# Substitutions in a Helical Minibinder Against the Cell Filamentation Protein Fic

The starting design is a 63-residue minibinder that lays two helices against the bacterial cell filamentation protein Fic.

Target sequence: MLPEKSNSEILLYQTEDGQLKIQVRLENETVWLTQAHMVELFQTTKQNISLHIKNIFEEGELDEKSVVKEYLTTATDGKNYKVNYYNLDVIISM

Starting design: DRRREIRIFRRLKRYVDRNFEQTRAKKAEGDIKEAERLLNLGVIMELVLMLFVKRNGLEFLLQ

Co-folded model of the target and the binder:
């Protein structure tokens, strides 16, 4: 039986103060993050993240089709938005 | 080759360490909401670090 396609995965962590919900995608022993996640994690700007990603692909260091995925994400308004997720290879290149 | 992976590890570790330092500082200031936000980010960064370590066989650096 083949595994079903994954949706957004929420990781729950118990702390002394309660639960933390972290919405990340874990797939094929890698993690997938959005540009917004990378902006916060690396404490930089969206423009810097976008430029770095552009440079990685223009230099041919990574194959875009293998390191970027597009998922439909349902927002609180009930509408679906296409959001790009970037895997570990892109994240460590920051 | 091995030097590149160690350099990446050290960079990711610095982000993790800085994040936890900031978390502790905000908690000491009584800014519990910001401390919680920073803790969340720190957990994500540690996940990234551990997946990178596992992929590259760098567990010896976790000592």
């Amino acid at each position: 039986m083949l595994p079903e396609k994954s949706n957004s995965e929420i990781l729950l962590y118990q702390t002394e103060d309660g639960q933390l919900k972290i919405q990340v995608r874990l797939e094929n022993e890698t993690v997938w993050l959005t540009q917004a996640h990378m902006v916060e994690l690396f404490q930089t700007t969206k423009q810097n993240i976008s430029l770095h990603i552009k440079n990685i692909f223009e230099e041919g260091e990574l194959d875009e089709k293998s390191v970027v995925k597009e998922y439909l994400t349902t927002a609180t308004d009930g509408k679906n938005y296409k959001v790009n997720y970037y895997n570990l290879d892109v994240i460590i290149s920051m | 080759d091995r030097r590149r992976e160690i350099r990446i590890f050290r960079r990711l570790k610095r982000y993790v360490d800085r994040n936890f330092e900031q978390t502790r500082a905000k908690k000491a200031e009584g800014d519990i909401k910001e401390a919680e936000r920073l803790l969340n980010l720190g957990v994500i960064m540690e996940l990234v670090l551990m997946l990178f370590v596992k992929r590259n066989g760098l567990e010896f650096l976790l000592q």

The binder's second helix supplies most of the interface. Its hydrophobic face, including Ile44, Met45, Val48 and Phe52, covers strand and helix residues of the target, flanked by salt bridges from Arg37 to target Glu40 and from Arg55 to target Asp89. The first helix adds contacts through Ile8, Arg11, Tyr15 and Gln22.

All structures and outcomes described here are computed rather than measured. Each step makes substitutions in the binder and is compared with the parent sequence, the best design up to that point.

## 1. I44P

Binder Ile44, in the second helix, packs against target Ile22, Val24, Leu33 and Leu41. With I44P, binding is expected to decrease sharply relative to the parent sequence. No reliable complex emerges, probably because proline disrupts the helix's backbone hydrogen bonding at the center of the interface.

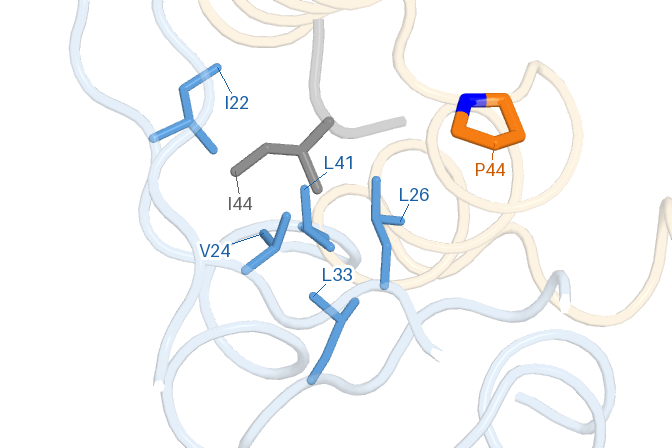
I44P overlaid on the earlier pose near target Ile22, Val24, Leu33 and Leu41, with the old side chain gray, the new one orange and target residues blue. These views use one predicted model apiece and draw its polar contacts as dashes; a bond that most other predictions lack is treated as absent in the text.

## 2. I44V

This step shortens the same isoleucine by one carbon. Introducing I44V keeps predicted affinity about level. Valine still reaches target Ile22, Val24 and Leu41 and exchanges Leu33 for Leu12, although binder Met45 loses target Phe42. A smaller branched hydrocarbon apparently suffices, but the parent sequence is retained.

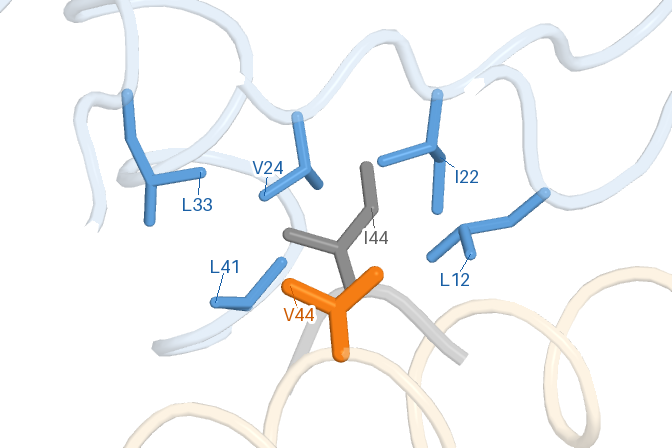
I44V among target Leu12, Ile22, Val24, Leu33 and Leu41.

## 3. Y15F+L39K

Binder Tyr15, in the first helix, rests on target Phe42, and binder Leu39, in the second, on target Leu20. The variant's modelled engagement with the target falls steeply, and no dependable pose is found. Placing a charge beside a leucine may be costly, but that effect cannot be separated from removal of the tyrosine hydroxyl.

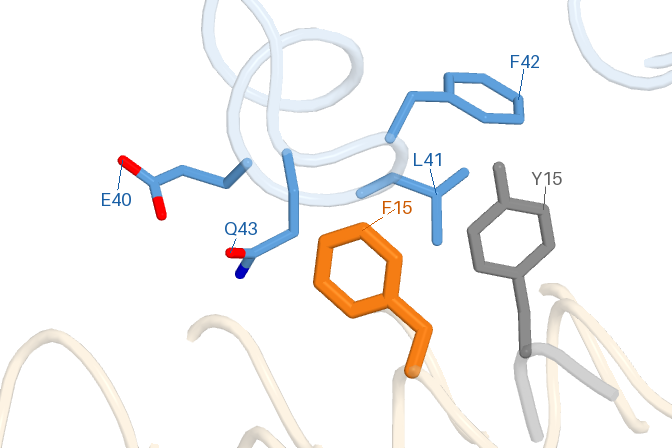
Y15F near target Leu41, Phe42 and Gln43.

## 4. N40I

Binder Asn40, a helical turn before Ile44, lies against target Ile22. With N40I, the binder is predicted to bind much more tightly. Isoleucine packs against target Tyr13, Gln14, Thr15 and Leu20, where a strand runs into a loop, and probably suits their nonpolar surfaces better than an amide does.

Binder Lys33 also gains a salt bridge to target Asp17, binder Ile44 trades target Leu33 for Tyr13, and binder Leu51 loses target Thr30. This variant becomes the parent sequence.

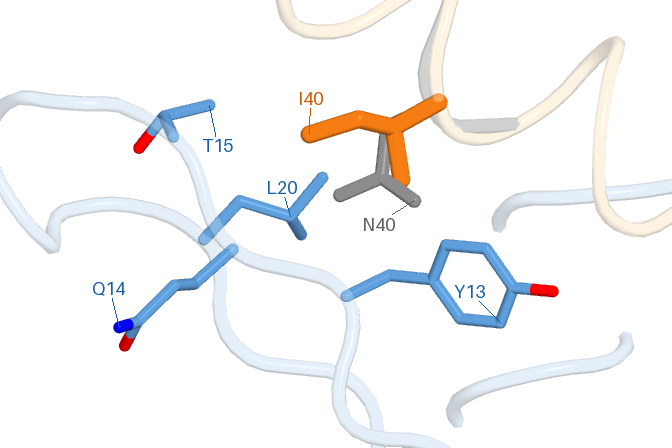
N40I beside target Tyr13, Gln14, Thr15 and Leu20, with the old binder overlaid on the new pose.

## 5. F52Y+R55F

Late in the second helix, binder Phe52 touches target Ile92, while binder Arg55 lies along target Leu88 and pairs with Asp89. The computed outcome is a large loss of binding, with no credible pose. Phenylalanine cannot form the salt bridge, and the added hydroxyl may fit poorly on this hydrophobic surface; either could contribute.

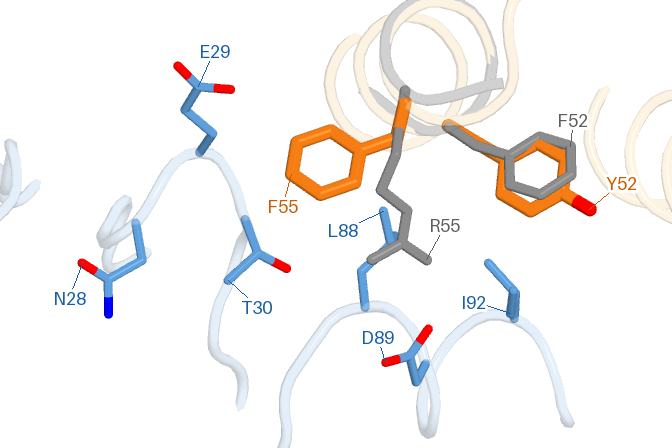
F52Y+R55F overlaid on the earlier pose near target Leu88, Asp89 and Ile92.

## 6. R18W+E36T

Binder Arg18, in the first helix, only grazes target Phe42 and Gln43. Binder Glu36, in the second, packs on target Thr15 and hydrogen-bonds to the backbone of Glu16. In prediction, this mutant looks like a major setback. Tryptophan settles on target Gln43, binder Gln22 loses its hydrogen bond there, and threonine scarcely reaches target Thr15. Weaker contact with that loop is a plausible cause, though neither substitution is isolated.

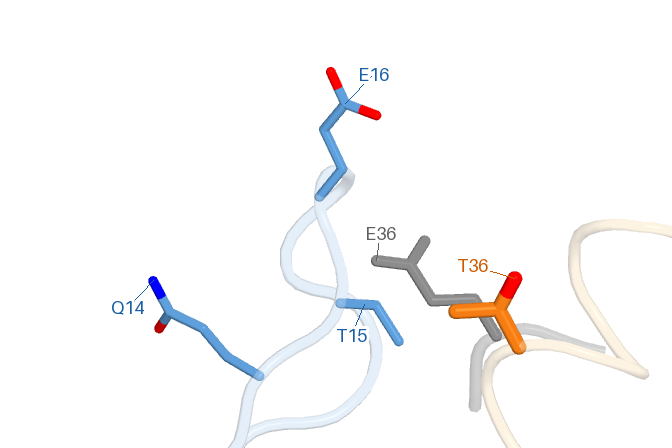
E36T beside target Gln14, Thr15 and Glu16.

## 7. R11F

Binder Arg11, in the first helix, hydrogen-bonds to the backbone of Met94, the last target residue shown. With R11F, binding is expected to decrease. The new ring occupies target Phe42, while binder Tyr15 shifts from there to target Leu41. Binder Glu36 gains packing on target Glu16, but binder Gln22 loses its bond to target Gln43. The added packing seemingly cannot replace the lost polar contacts.

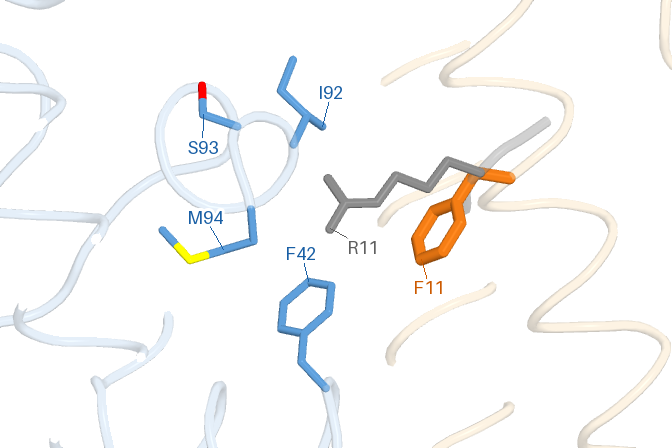
R11F near target Phe42, Ile92 and Met94.

## 8. Q22K

Binder Gln22, in the first helix, hydrogen-bonds to Gln43 in a target loop. Introducing Q22K leaves predicted affinity essentially unchanged. Lysine bonds to the same partner, suggesting that either long hydrogen-bond donor serves. The substitution is not carried forward.

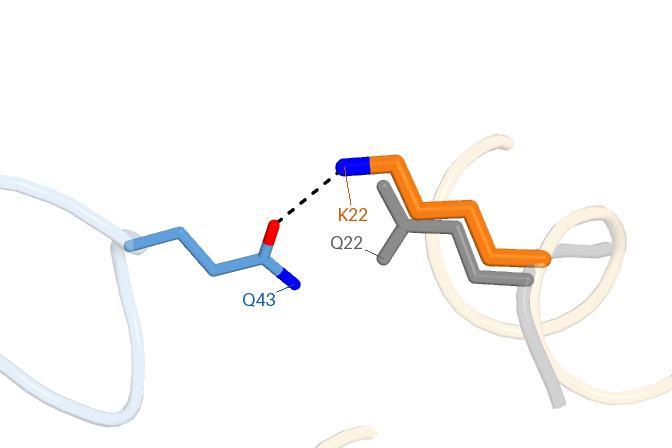
Q22K beside target Gln43.

## 9. N19Y+L38Y

Binder Asn19, in the first helix, just brushes target Gln43, and binder Leu38, in the second, has no persistent target contact. The variant's modelled engagement strengthens. Tyr19 packs against target Gln43 and hydrogen-bonds to the backbone of target Leu41, while binder Gln22 gives up its bond and Tyr38 remains outside the interface. The reach and hydroxyl of Tyr19 offer the likelier explanation, although it is not tested alone. Both substitutions enter the parent sequence.

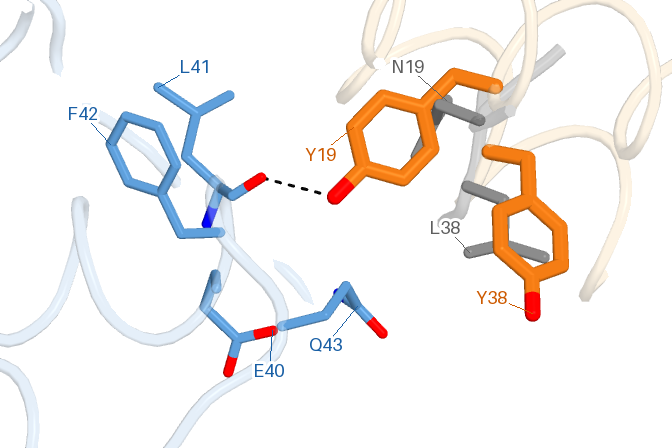
N19Y+L38Y with target Leu41, Phe42 and Gln43.

## 10. R11A

This step truncates binder Arg11, which bonds to the backbone of target Met94. With R11A, the binder is predicted to bind more loosely. Alanine makes no lasting contact, and binder Val48 loses target Ile91. Since both large and small nonpolar replacements fall short, arginine's hydrogen bond probably matters.

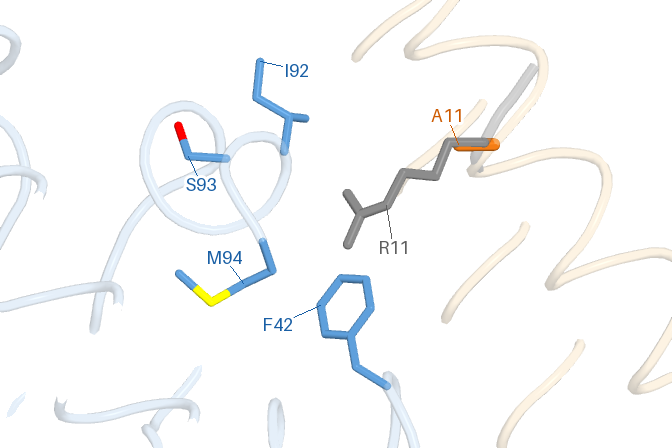
R11A near target Phe42, Ile92 and Met94.

## 11. E46D+F52H

In the second helix, binder Glu46 has no stable partner on the target, and binder Phe52 packs against target Ile92. The computed outcome is no real change in binding. Aspartate likewise stays clear of the target, and histidine only skims target Leu88 and Ile92, so close packing here may be dispensable. Neither substitution is kept.

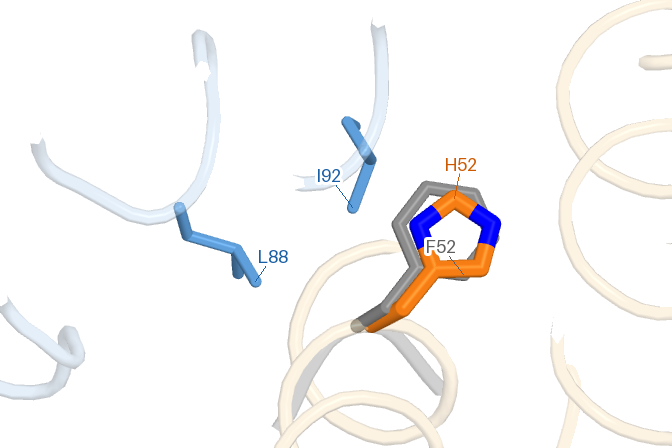
F52H beside target Leu88 and Ile92.

## 12. Y15R+E46D

The same shortening of the noncontacting Glu46 accompanies replacement of binder Tyr15, which rests on target Phe42. In prediction, this mutant looks about even with the parent sequence, which is retained. Arginine maintains the Phe42 contact and bonds to the backbone of target Met94, while binder Leu41 moves from target Glu40 to Gln43. Arginine's long side chain may stand in for the ring.

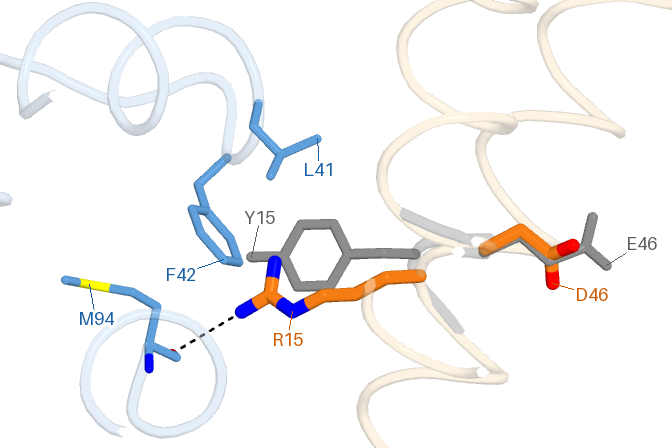
Y15R+E46D with target Leu41, Phe42 and Met94.

## 13. F52H

Binder Phe52, which packs on target Ile92, is now replaced alone. Binding is expected to stay level with the parent sequence. Histidine again makes only glancing contact with target Leu88 and Ile92, supporting the inference that this position tolerates a smaller, more polar ring. The parent sequence keeps phenylalanine.

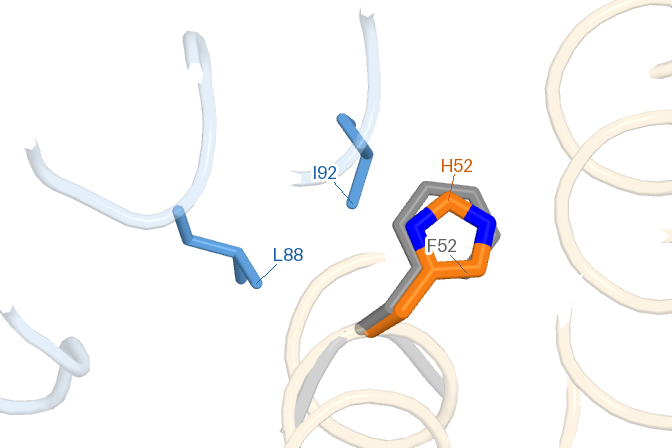
F52H alone, near target Leu88 and Ile92.

## 14. R11F+Y15V

Binder Arg11 and Tyr15, one turn apart, contact target Met94 and Phe42, respectively. Introducing R11F+Y15V lowers predicted affinity. Phe11 takes over target Phe42, valine hardly touches target Leu41, and binder Val48 loses target Ile91. Shrinking the neighbor does not rescue R11F, consistent with the missing hydrogen bond being the problem.

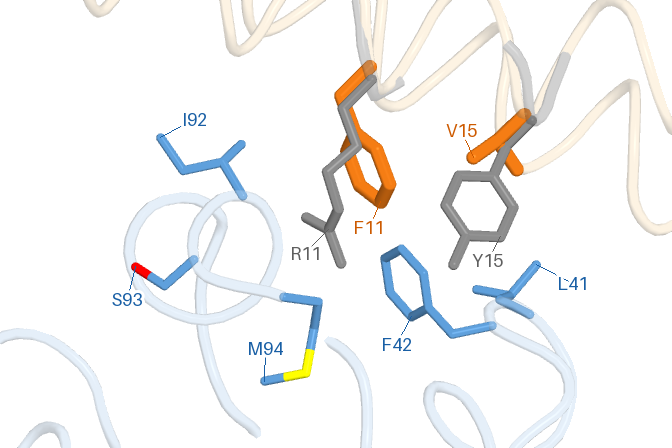
R11F+Y15V near target Leu41, Phe42 and Met94.

## 15. V43E

Binder Val43, in the second helix, packs against Tyr13 on a target strand. The variant's modelled engagement remains steady. Glutamate makes little contact with that tyrosine, and its charge may be tolerated because it can face solvent. The parent sequence is unchanged.

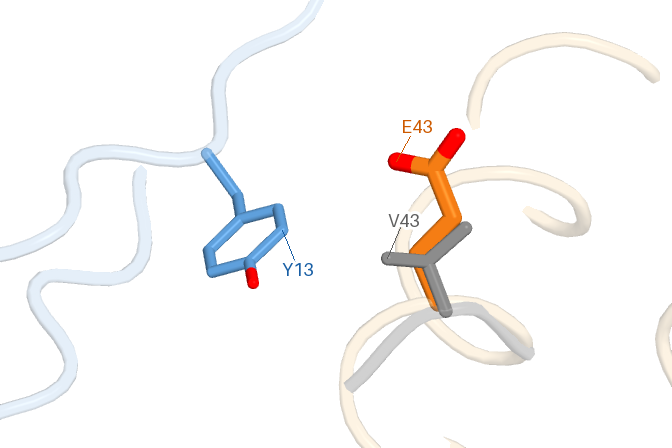
V43E beside target Tyr13.

## 16. L41I+I44E

Binder Leu41 touches target Leu20 and Glu40, while binder Ile44 sits among target Tyr13, Ile22, Val24 and Leu41. With L41I+I44E, the binder is predicted to bind far more loosely. Ile41 contacts target Leu41, and Glu44 hydrogen-bonds to target His37 but retains only Ile22 from its former partners.

Although binder Leu39, Val43 and Leu47 gain packing, binder Glu36 loses its loop contacts and Arg37 its salt bridge. A carboxylate in the hydrophobic center probably unsettles the interface, though L41I may contribute.

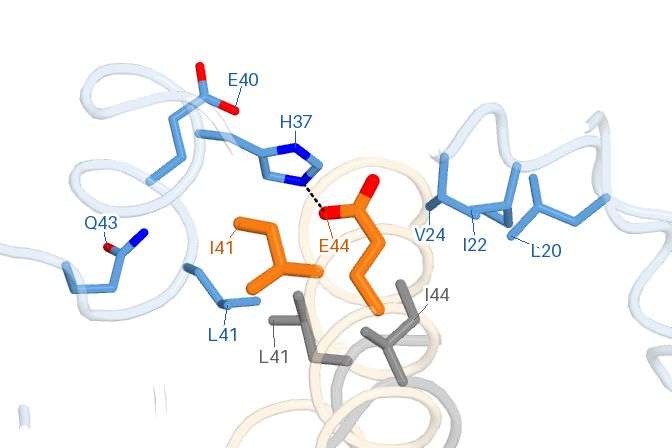
L41I+I44E among target Ile22, Val24, His37, Glu40 and Leu41.

## 17. R37L

Binder Arg37, in the second helix, forms a salt bridge with target Glu40. The computed outcome of R37L is no appreciable change in binding. Leucine packs on target Leu20, and binder Leu41 shifts from target Glu40 to Gln43. Hydrophobic contact may offset the lost ion pair, and the parent sequence stands.

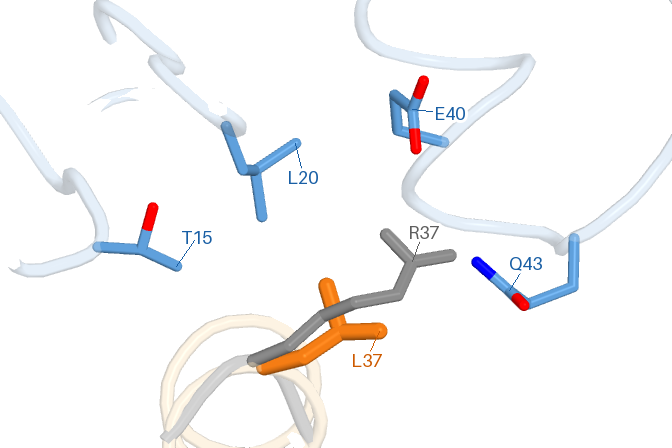
R37L near target Leu20 and Glu40.

## 18. I8V+R55F

Binder Ile8, in the first helix, packs on target Ile92, and binder Arg55 engages Leu88 and Asp89 of the same target helix. In prediction, this mutant looks like a step backward. Valine nearly loses Ile92, while phenylalanine packs on target Glu29 and Leu88 without a salt bridge; binder Leu41 also loses target Glu40. Both variants containing R55F fare poorly, which implicates the salt bridge without isolating it.

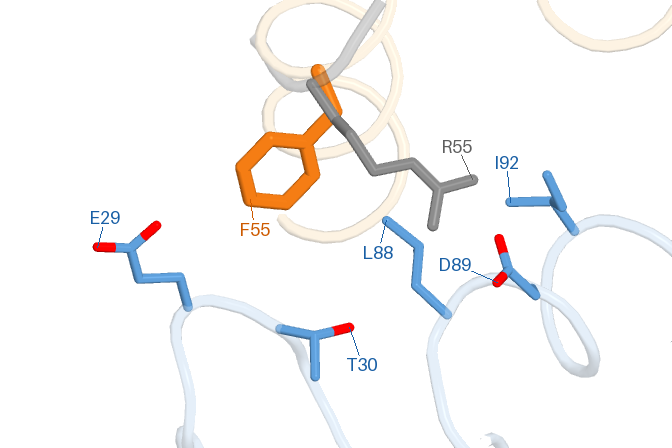
R55F near target Glu29, Leu88 and Asp89.

## 19. E36K

Binder Glu36 packs on target Thr15 and bonds to the backbone of target Glu16, whose like charge lies nearby. With E36K, binding is expected to decrease greatly. Lysine finds no stable contact, binder Ile40 loses target Gln14 and Thr15, and binder Val43 loses target Tyr13. Glutamate probably holds the loop by accepting a backbone hydrogen bond, which lysine cannot do, and this appears to outweigh the charge repulsion.

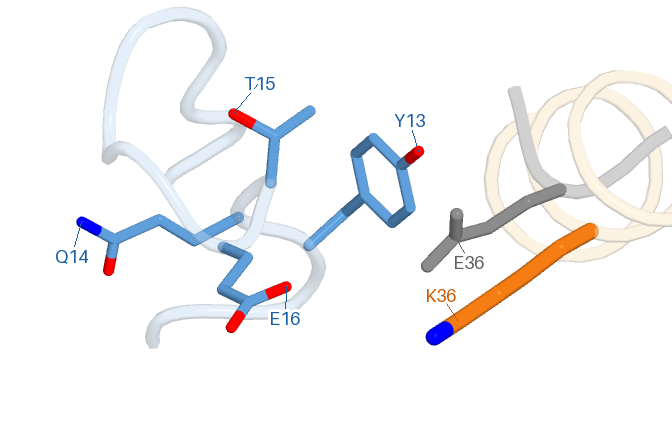
E36K near target Tyr13, Gln14, Thr15 and Glu16.

## The final design and what the target favors

The best design overall carries N19Y+L38Y+N40I and is predicted to bind far better than the starting design. Its confidently modelled interface also includes a salt bridge from binder Arg4 to target Glu61.

Final design: DRRREIRIFRRLKRYVDRYFEQTRAKKAEGDIKEAERYLILGVIMELVLMLFVKRNGLEFLLQ

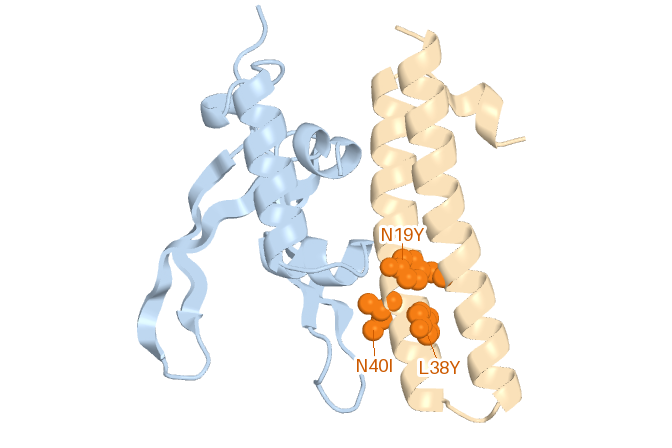
The final complex, with the target pale blue, the binder pale orange and side chains that differ from the start as orange spheres.

The predictions favor a hydrophobic center on the binder's second helix: isoleucine at position 40 against target Tyr13, Thr15 and Leu20, and isoleucine or valine at 44 against target Ile22, Val24 and Leu41. Around it, they favor side chains that hydrogen-bond to the target backbone: binder Glu36 to Glu16, binder Arg11 to Met94 and, on evidence from a paired substitution, binder Tyr19 to Leu41. Binder positions 22, 37, 43, 46 and 52 allow some variation, and position 15 accepts tyrosine or arginine against target Phe42.

The predictions disfavor proline at binder position 44, lysine at 36 and nonpolar replacements at 11. Less certainly, because these come only in pairs, they argue against charge at 39 or 44, threonine at 36 and removal of the salt bridge from binder Arg55 to target Asp89.